Substitutions in a minibinder against a Malassezia inhibitor I9 domain-containing protein

The target sequence, possibly a single domain of the protein: MQSFVIIFKDGVPDAELDRQAQRVSELGGEIAHRYTASFLRGFSARLPDSLAEQLRQETEGQRHPTIDYIEPDQPMKMQ

The starting binder: GEEEERRRARRRRIFRRLLRAAEEAREEIREAREGGSPESREKLKELLRIEPLLGRLIKRHREILEEEEAEEQ

Here is the predicted structure of the unmutated complex.
């Protein structure tokens, strides 16, 4: 599993943040930290590759109702 | 193509959002350090976790945008 940061859209309620974190856990992810600052709300999690790709596709197309974007937590460079 | 341009526009929007978040984080860190309350110390703790994350995300997005510009030439 690889670490990601999941950042929510502005105005998403805390209850929905909690719901998405629970859903990620149910789908095999591991929640690491929650971010509750008003200007940056979301969580970090370790995700199976298939879940990370699904979330990336949904957010890239702006079809995810609550997540604005997902990013790897560390640089991934191959040489 | 139009899909690649849409993705590029999205990355620029996210980059701008990250820059604004970093500016707010720096301001709140400054304010929290000047406060002496337990509430200020708790907020500072969260802000100090968030600030380096924003730095990493900003650097990553800047690098991606620079690479995309180079590939267009």
């Amino acid at each position: 599993m690889q670490s990601f940061v999941i950042i929510f859209k502005d105005g998403v309620p805390d209850a929905e943040l909690d719901r998405q974190a629970q859903r990620v856990s149910e789908l095999g992810g591991e929640i690491a930290h929650r971010y509750t600052a008003s200007f940056l709300r979301g969580f970090s999690a370790r995700l199976p590759d298939s879940l990370a790709e699904q979330l990336r596709q949904e957010t890239e197309g702006q079809r995810h109702p609550t997540i604005d974007y997902i990013e790897p937590d560390q640089p991934m460079k191959m040489q | 193509g139009e899909e690649e341009e849409r993705r590029r526009a999205r990355r620029r929007r996210i980059f701008r959002r990250l820059l604004r978040a970093a500016e707010e984080a720096r301001e709140e860190i400054r304010e929290a350090r000047e406060g002496g309350s337990p509430e200020s110390r708790e907020k500072l703790k969260e802000l100090l976790r968030i600030e380096p994350l924003l730095g990493r995300l900003i650097k990553r997005h800047r690098e991606i945008l620079e690479e995309e510009e180079a590939e267009e030439q």

The site spans the target's strands and neighboring loops and reaches a helix. Target V5, Y35, F39, L40 and Y69 offer nonpolar surface, while D10, D68, E71 and D73 supply negative charge. The binder meets them with two helices. All structures and binding outcomes here come from computation, not measurement. Each trial makes substitutions in the running best, initially the starting binder, and is compared with it.

1. How does E46→F/L53→V/L57→T fare? It brings a large predicted loss. Binder E46 hydrogen-bonds to target T36 and the backbone of T36 and A37, whereas phenylalanine only rests against target Y35. Valine at 53 keeps target V5 but no longer reaches Y35, and position 57 shifts from target E71 to Y69. Lost hydrogen bonds and shorter side chains may both contribute.

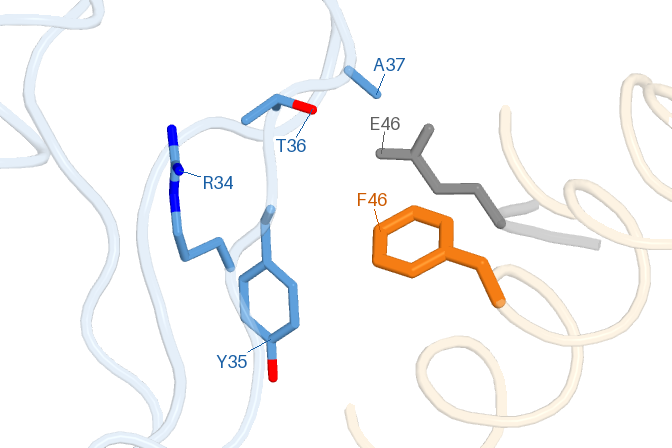
E46→F beside target Y35, T36 and A37, with the old side chain gray, the new one orange and target residues blue. Only one of the repeated predictions is pictured each time, with dashes for its possible hydrogen bonds; the description keeps to bonds found in a majority of the models.

2. What comes of E46→H/L54→I? Predicted binding is about the same. Histidine keeps a hydrogen bond to the target's T36 backbone and lies against Y35 and T36, perhaps offsetting the glutamate bonds it gives up. Isoleucine at 54 retains leucine's contact with target L40 and adds F39. The starting binder remains the running best.

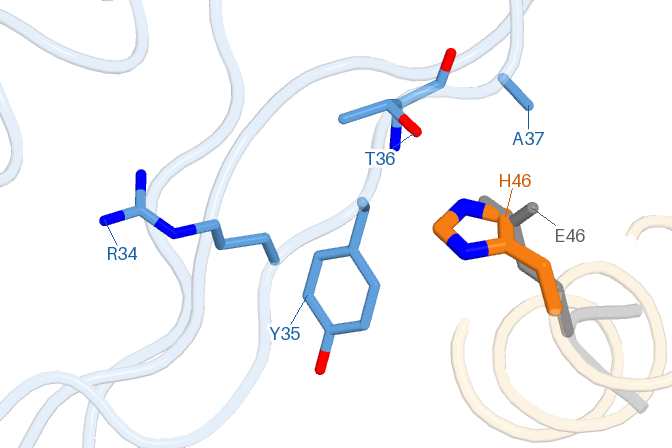
E46→H with target Y35, T36 and A37.

3. What does A25→G/R60→K do? It makes little predicted difference. Glycine at 25 loses most of alanine's contact with target F39. Lysine at 60 preserves the salt bridge to target E71 and hydrogen-bonds to the backbone of P72, a residue the arginine leans on. Either positive side chain appears to serve here.

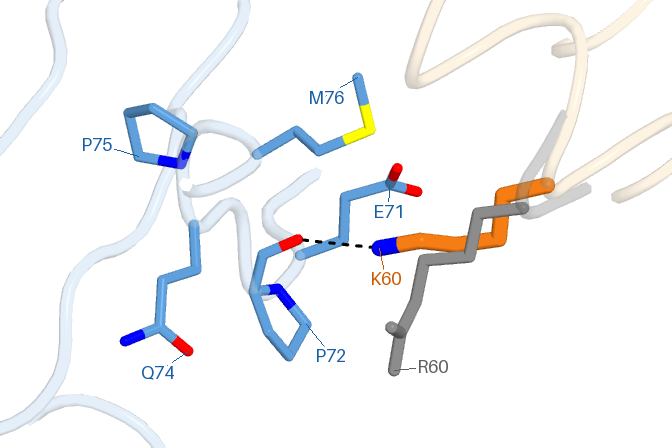
R60→K near target E71 and P72.

4. How does R13→Y/R17→P/E46→M compare? It is a far poorer predicted binder, and cannot be placed reliably on the target. The substitutions remove binder R13's salt bridge to target D68, R17's bridges to D10 and D68 and its bond to the F8 backbone, and E46's hydrogen bonds. Proline may also distort the first helix. With no dependable structure, these causes cannot be separated.

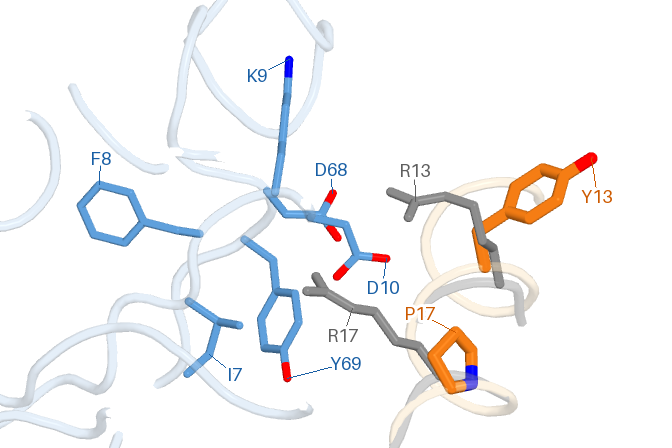
R17→P and R13→Y, laid onto the earlier design's pose, near target F8, D10 and D68.

5. What follows from E24→N/R56→L? The prediction hardly moves. Asparagine at 24 sits against target F39 as glutamate does. Leucine at 56 gives up the salt bridge to target D73 and only grazes Q74, which suggests that this bridge is dispensable.

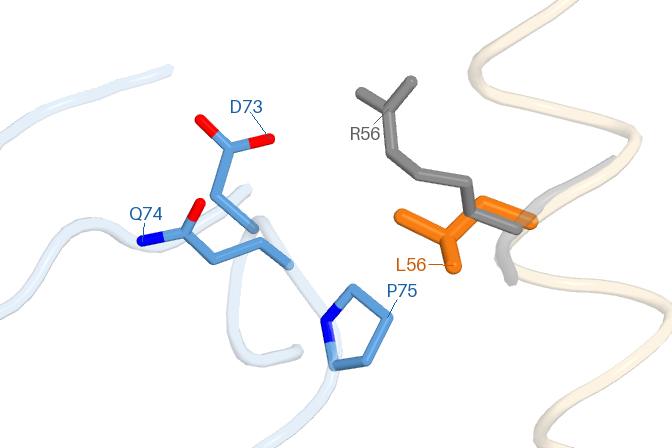
R56→L beside target D73 and Q74.

6. What is the effect of E46→F/L57→G/H61→Y? The result is a predicted loss. Phenylalanine at 46 touches target Y35 and A37 but cannot replace the glutamate's hydrogen bonds. Glycine at 57 leaves target E71, scarcely meets Y69 and may loosen the helix. Tyrosine at 61 keeps histidine's hydrogen bond to E71 and adds contact with Y69, so the other substitutions are likelier causes.

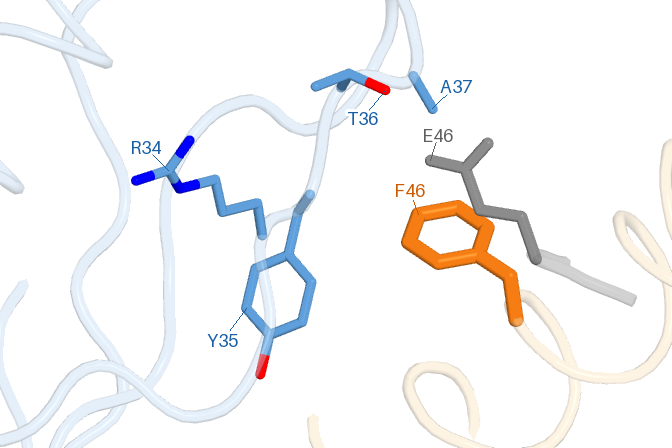
E46→F with target Y35, T36 and A37.

7. Where does R49→K/L54→P leave the design? Predicted binding falls sharply. Position 49 loses most of its contact with target H33, as does 54 with target L40. Binder H61 also loses its hydrogen bond to target E71. Proline cannot donate a helical backbone hydrogen bond, so a disturbed second helix could explain that distant effect.

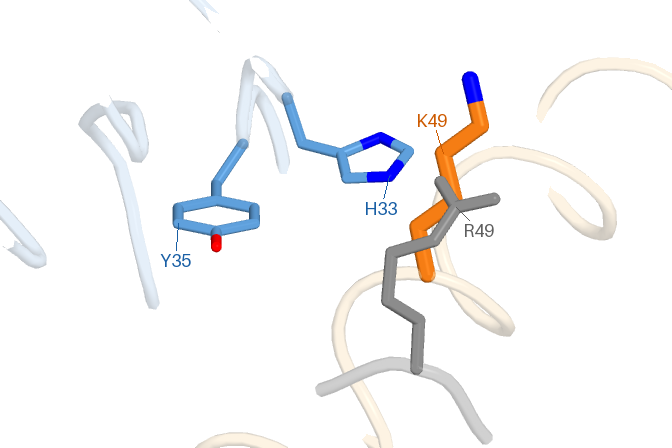
R49→K next to target H33 and Y35.

8. How does L18→N/R49→A/H61→M perform? It is a much poorer predicted binder, with no trustworthy placement on the target. Before substitution, binder R49 touches target H33, H61 hydrogen-bonds to E71, and L18 only brushes Y69. Leucine at 18 may help hold the binder's helices together, a role that polar asparagine would fill poorly.

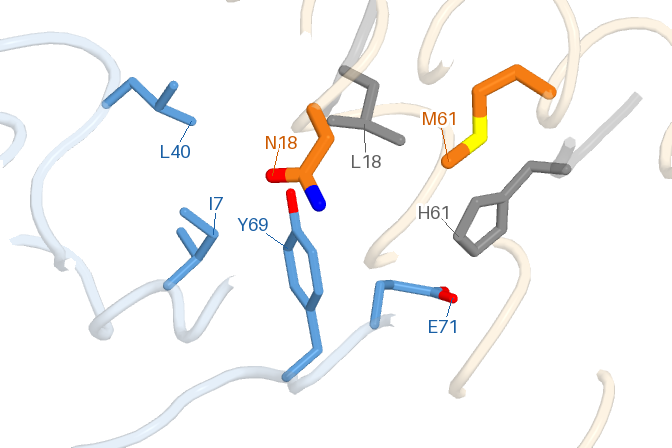
H61→M and L18→N, laid onto the earlier design's pose, with target I7, L40, Y69 and E71.

9. What happens with R49→A/L53→V/H61→M? Predicted binding holds level. Alanine at 49 lets go of target H33, valine at 53 keeps V5 but not Y35, and methionine at 61 trades the E71 hydrogen bond for contact with Y69. Binder R10 adds contact with target T59. This tolerance points toward L18→N in trial 8, and toward positions 46 and 57 in trial 1.

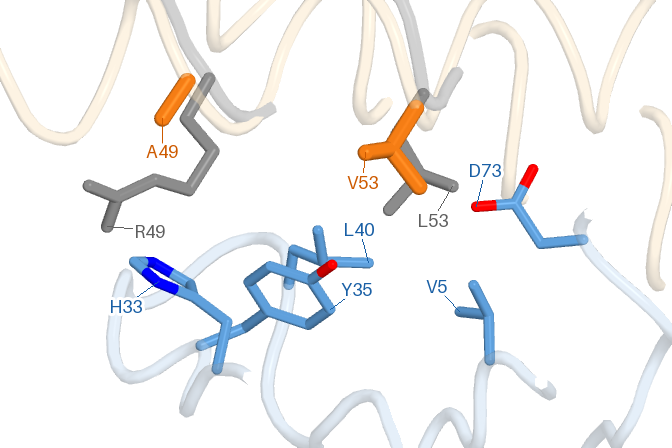
L53→V and R49→A near target V5, H33 and Y35.

10. What does A25→N/R49→L/A70→I yield? It gives a predicted gain and becomes the running best. Leucine at 49 keeps arginine's contact with target H33 and adds Y35, plausibly because a nonpolar side chain suits these rings. Position 25 touches target F39 before and after, while 70 has no lasting target contact either way. No substitution can be credited alone.

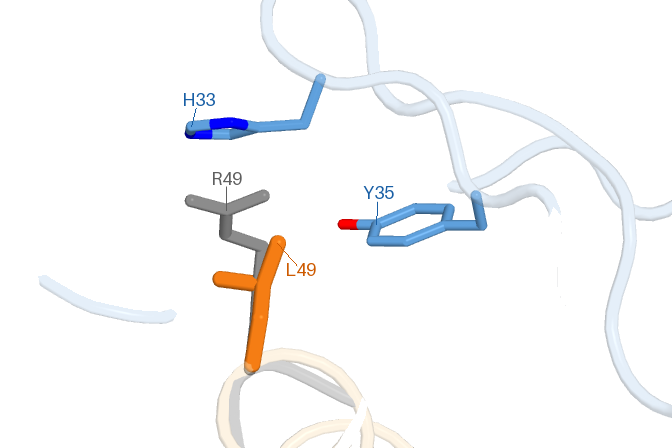
R49→L beside target H33 and Y35.

11. How does E46→H/L54→I fare on this background? It is a better predicted binder and takes over as the running best. Histidine replaces glutamate's bonds to target T36 and A37 with a bond to the T36 backbone and contact with Y35. Position 54 stays against target L40, while binder I50 gains contact with Y35 and F39. Closer nonpolar packing may explain the gain. The same pair is neutral in trial 2, so its value seems to depend on the surrounding sequence.

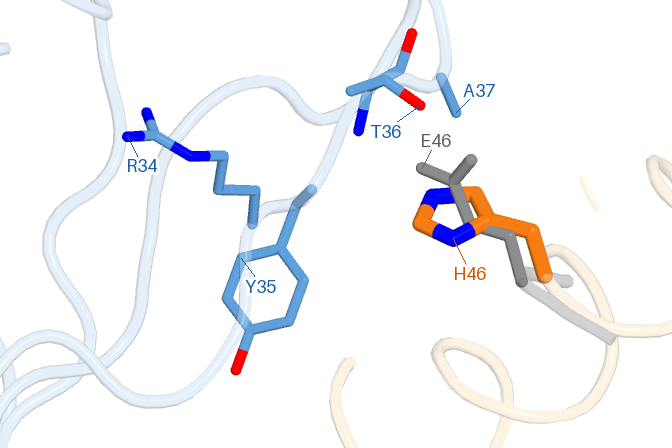
E46→H near target Y35, T36 and A37.

12. What results from L18→N/L53→A/H61→M? The predicted loss is large, and the binder's position becomes uncertain. Alanine removes most of the side chain that meets target V5 and Y35, and methionine forfeits histidine's bond to target E71. As in trial 8, L18→N accompanies an unreliable complex despite leucine's faint contact with target Y69. That fits a structural role, though L53→A could also contribute.

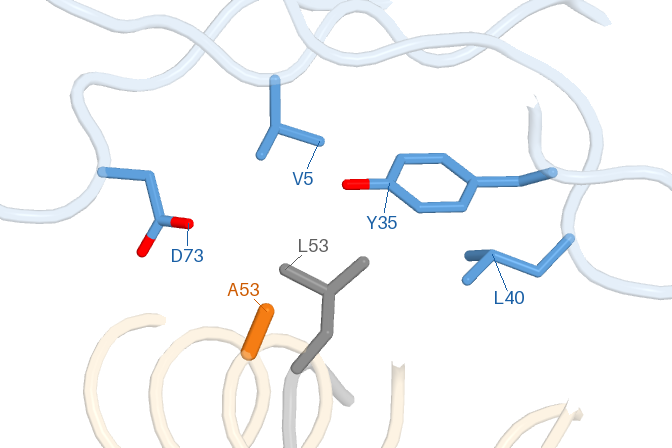
L53→A, laid onto the earlier design's pose, with target V5, Y35 and L40.

13. What does R6→S/R10→S/R56→N change? It makes a far poorer predicted binder. None of the new side chains holds onto the target. Binder R6 only skims target Q62, and R56's bridge to D73 appears expendable in trial 5. Suspicion therefore falls on R10, whose long side chain hydrogen-bonds to the target's T59 and D68 backbone and lies along E60. A new bond from binder H46 to the target's A37 backbone does not compensate.

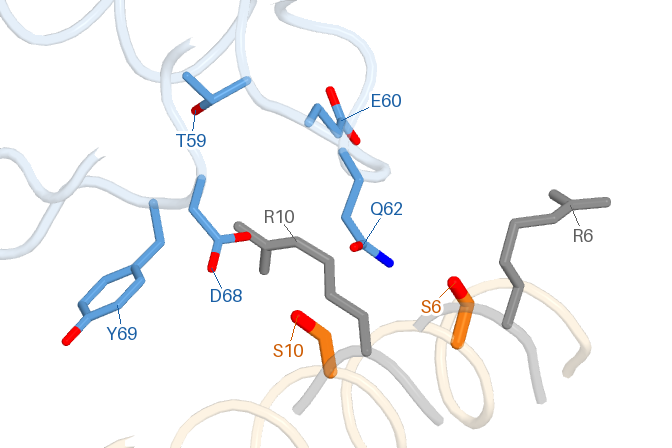
R10→S and R6→S near target T59, E60, Q62 and D68.

14. How does R7→K/G35→D compare? Predicted binding is essentially unchanged. Neither binder position, 7 in the first helix or 35 in the loop, contacts the target consistently before or after, which probably explains the tolerance.

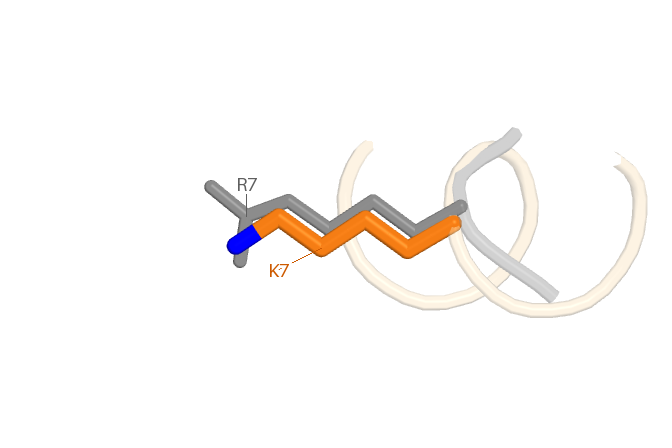
R7→K, with no target residue close enough to be drawn.

15. What comes of E28→L/R56→K? This pair produces a predicted loss. Position 28 still touches target F39, and lysine at 56 preserves the bridge to target D73, so the direct contacts do not explain it. Binder L47 does lose contact with F39, hinting that leucine at 28 alters the fit around that ring.

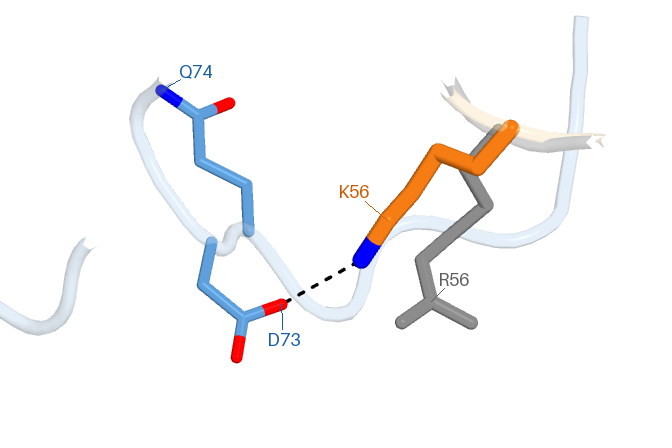
R56→K beside target D73 and Q74.

16. What is the effect of E28→Q/L57→F? A large predicted loss follows. Glutamine at 28 stays against target F39, and phenylalanine at 57 keeps target E71 while adding V5. Binder H46 gains contact with target A37, including a backbone bond, but I50 parts from target L40. The bulkier ring may shift the second helix, although the lost charge at 28 could matter too.

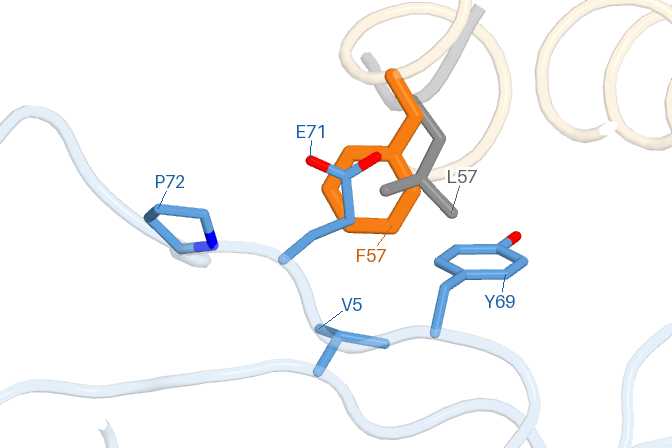
L57→F among target V5, Y69 and E71.

17. How does R10→S/A21→I/I50→E perform? It is a much poorer predicted binder. Serine at 10 loses the backbone bonds to target T59 and D68 and just reaches Q62. Isoleucine at 21 meets target F39 more fully than alanine. Glutamate at 50 leaves F39 and bonds to target T36 and A37, while binder H46 loses its hold on Y35 and T36, and L57 moves from target E71 to V5. Binder R7 gains a bridge to target E60, but the new contacts apparently cannot offset losing R10 and placing a charge against target Y35 and L40.

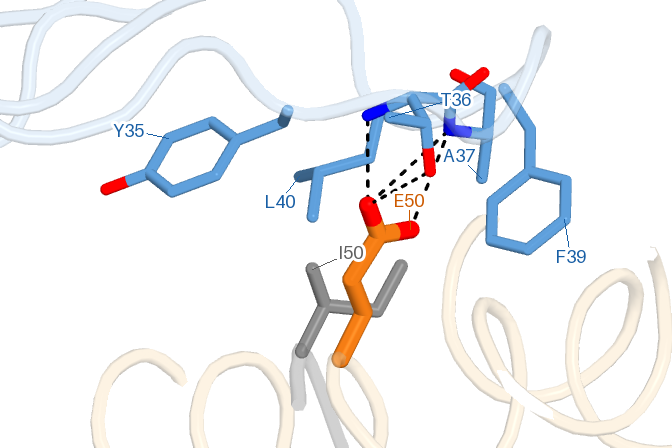
I50→E with target Y35, T36, A37, F39 and L40.

18. What happens with E28→P/H61→N? Predicted binding declines. Proline at 28 nearly loses touch with target F39. Asparagine at 61 keeps the hydrogen bond to target E71 without histidine's packing. Binder H46 and L49 pick up target T36 and Y35 respectively, but I50 loses F39 and L40, and L57 loses E71. A proline-distorted first helix could account for so wide a rearrangement.

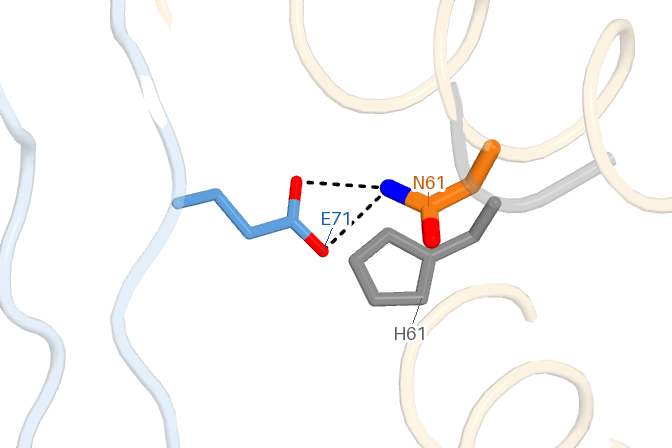
H61→N next to target E71.

19. What does R13→Y/L18→V/R60→Y yield? It is a poorer predicted binder. Tyrosine at 13 hydrogen-bonds to target D68, and tyrosine at 60 rests on E71 and P72, but both salt bridges disappear. Valine at 18, like leucine, only brushes target Y69. Binder R10 gains a bridge to D68 while leaving target E60, L49 gains Y35, and I50 loses Y35 and F39. Neutral rings seem weak substitutes for positive charge here, though the smaller residue at 18 may share responsibility.

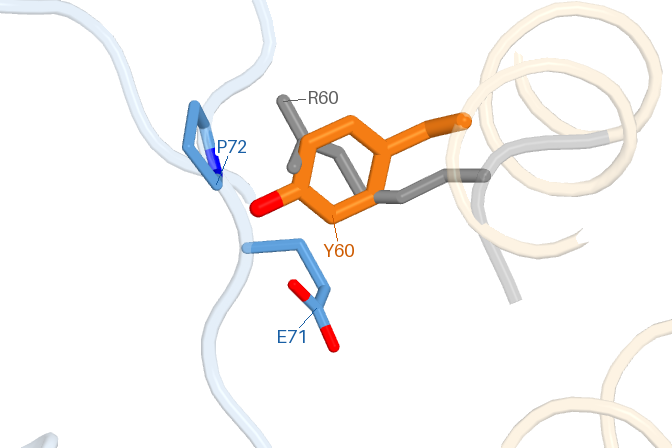
R60→Y beside target E71 and P72.

The best design overall comes from trial 11 and carries A25→N/E46→H/R49→L/L54→I/A70→I. It is a far better predicted binder than the start, with a confidently modelled interface.

Its sequence: GEEEERRRARRRRIFRRLLRAAEENREEIREAREGGSPESREKLKHLLLIEPLIGRLIKRHREILEEEEIEEQ

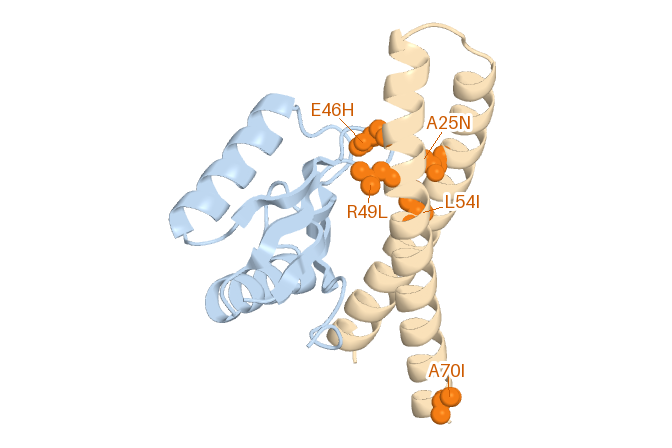
The final complex, with the target pale blue, the binder pale orange and the side chains that differ from the start as orange spheres.

The predictions favor a binder with positive side chains facing the target's acidic residues and a close nonpolar fit around target V5, Y35, F39 and L40. Because substitutions come in groups, each position's preference is an inference. Binder R10 reaches the target's T59 and D68 backbone, R13 and R17 pair with D68, and R17 also engages D10. Position 60 takes arginine or lysine opposite target E71. The bridge from 56 to target D73 and the hydrogen bond from 61 to E71 appear less important.

For the nonpolar patch, the predictions favor binder L47, I50, I54 and leucine or valine at 53, with leucine at 57 against target E71. Position 46 suits a hydrogen-bonding side chain facing target T36, with histidine preferred alongside I54 in the later background. Leucine at 49 belongs to an improving set, although its contacts vary. Binder L18 and E28 are best retained. The predictions disfavor proline within the helices, serine at 10, asparagine at 18, phenylalanine at 46, a charge at 50, and either shrinking or enlarging the leucine at 57.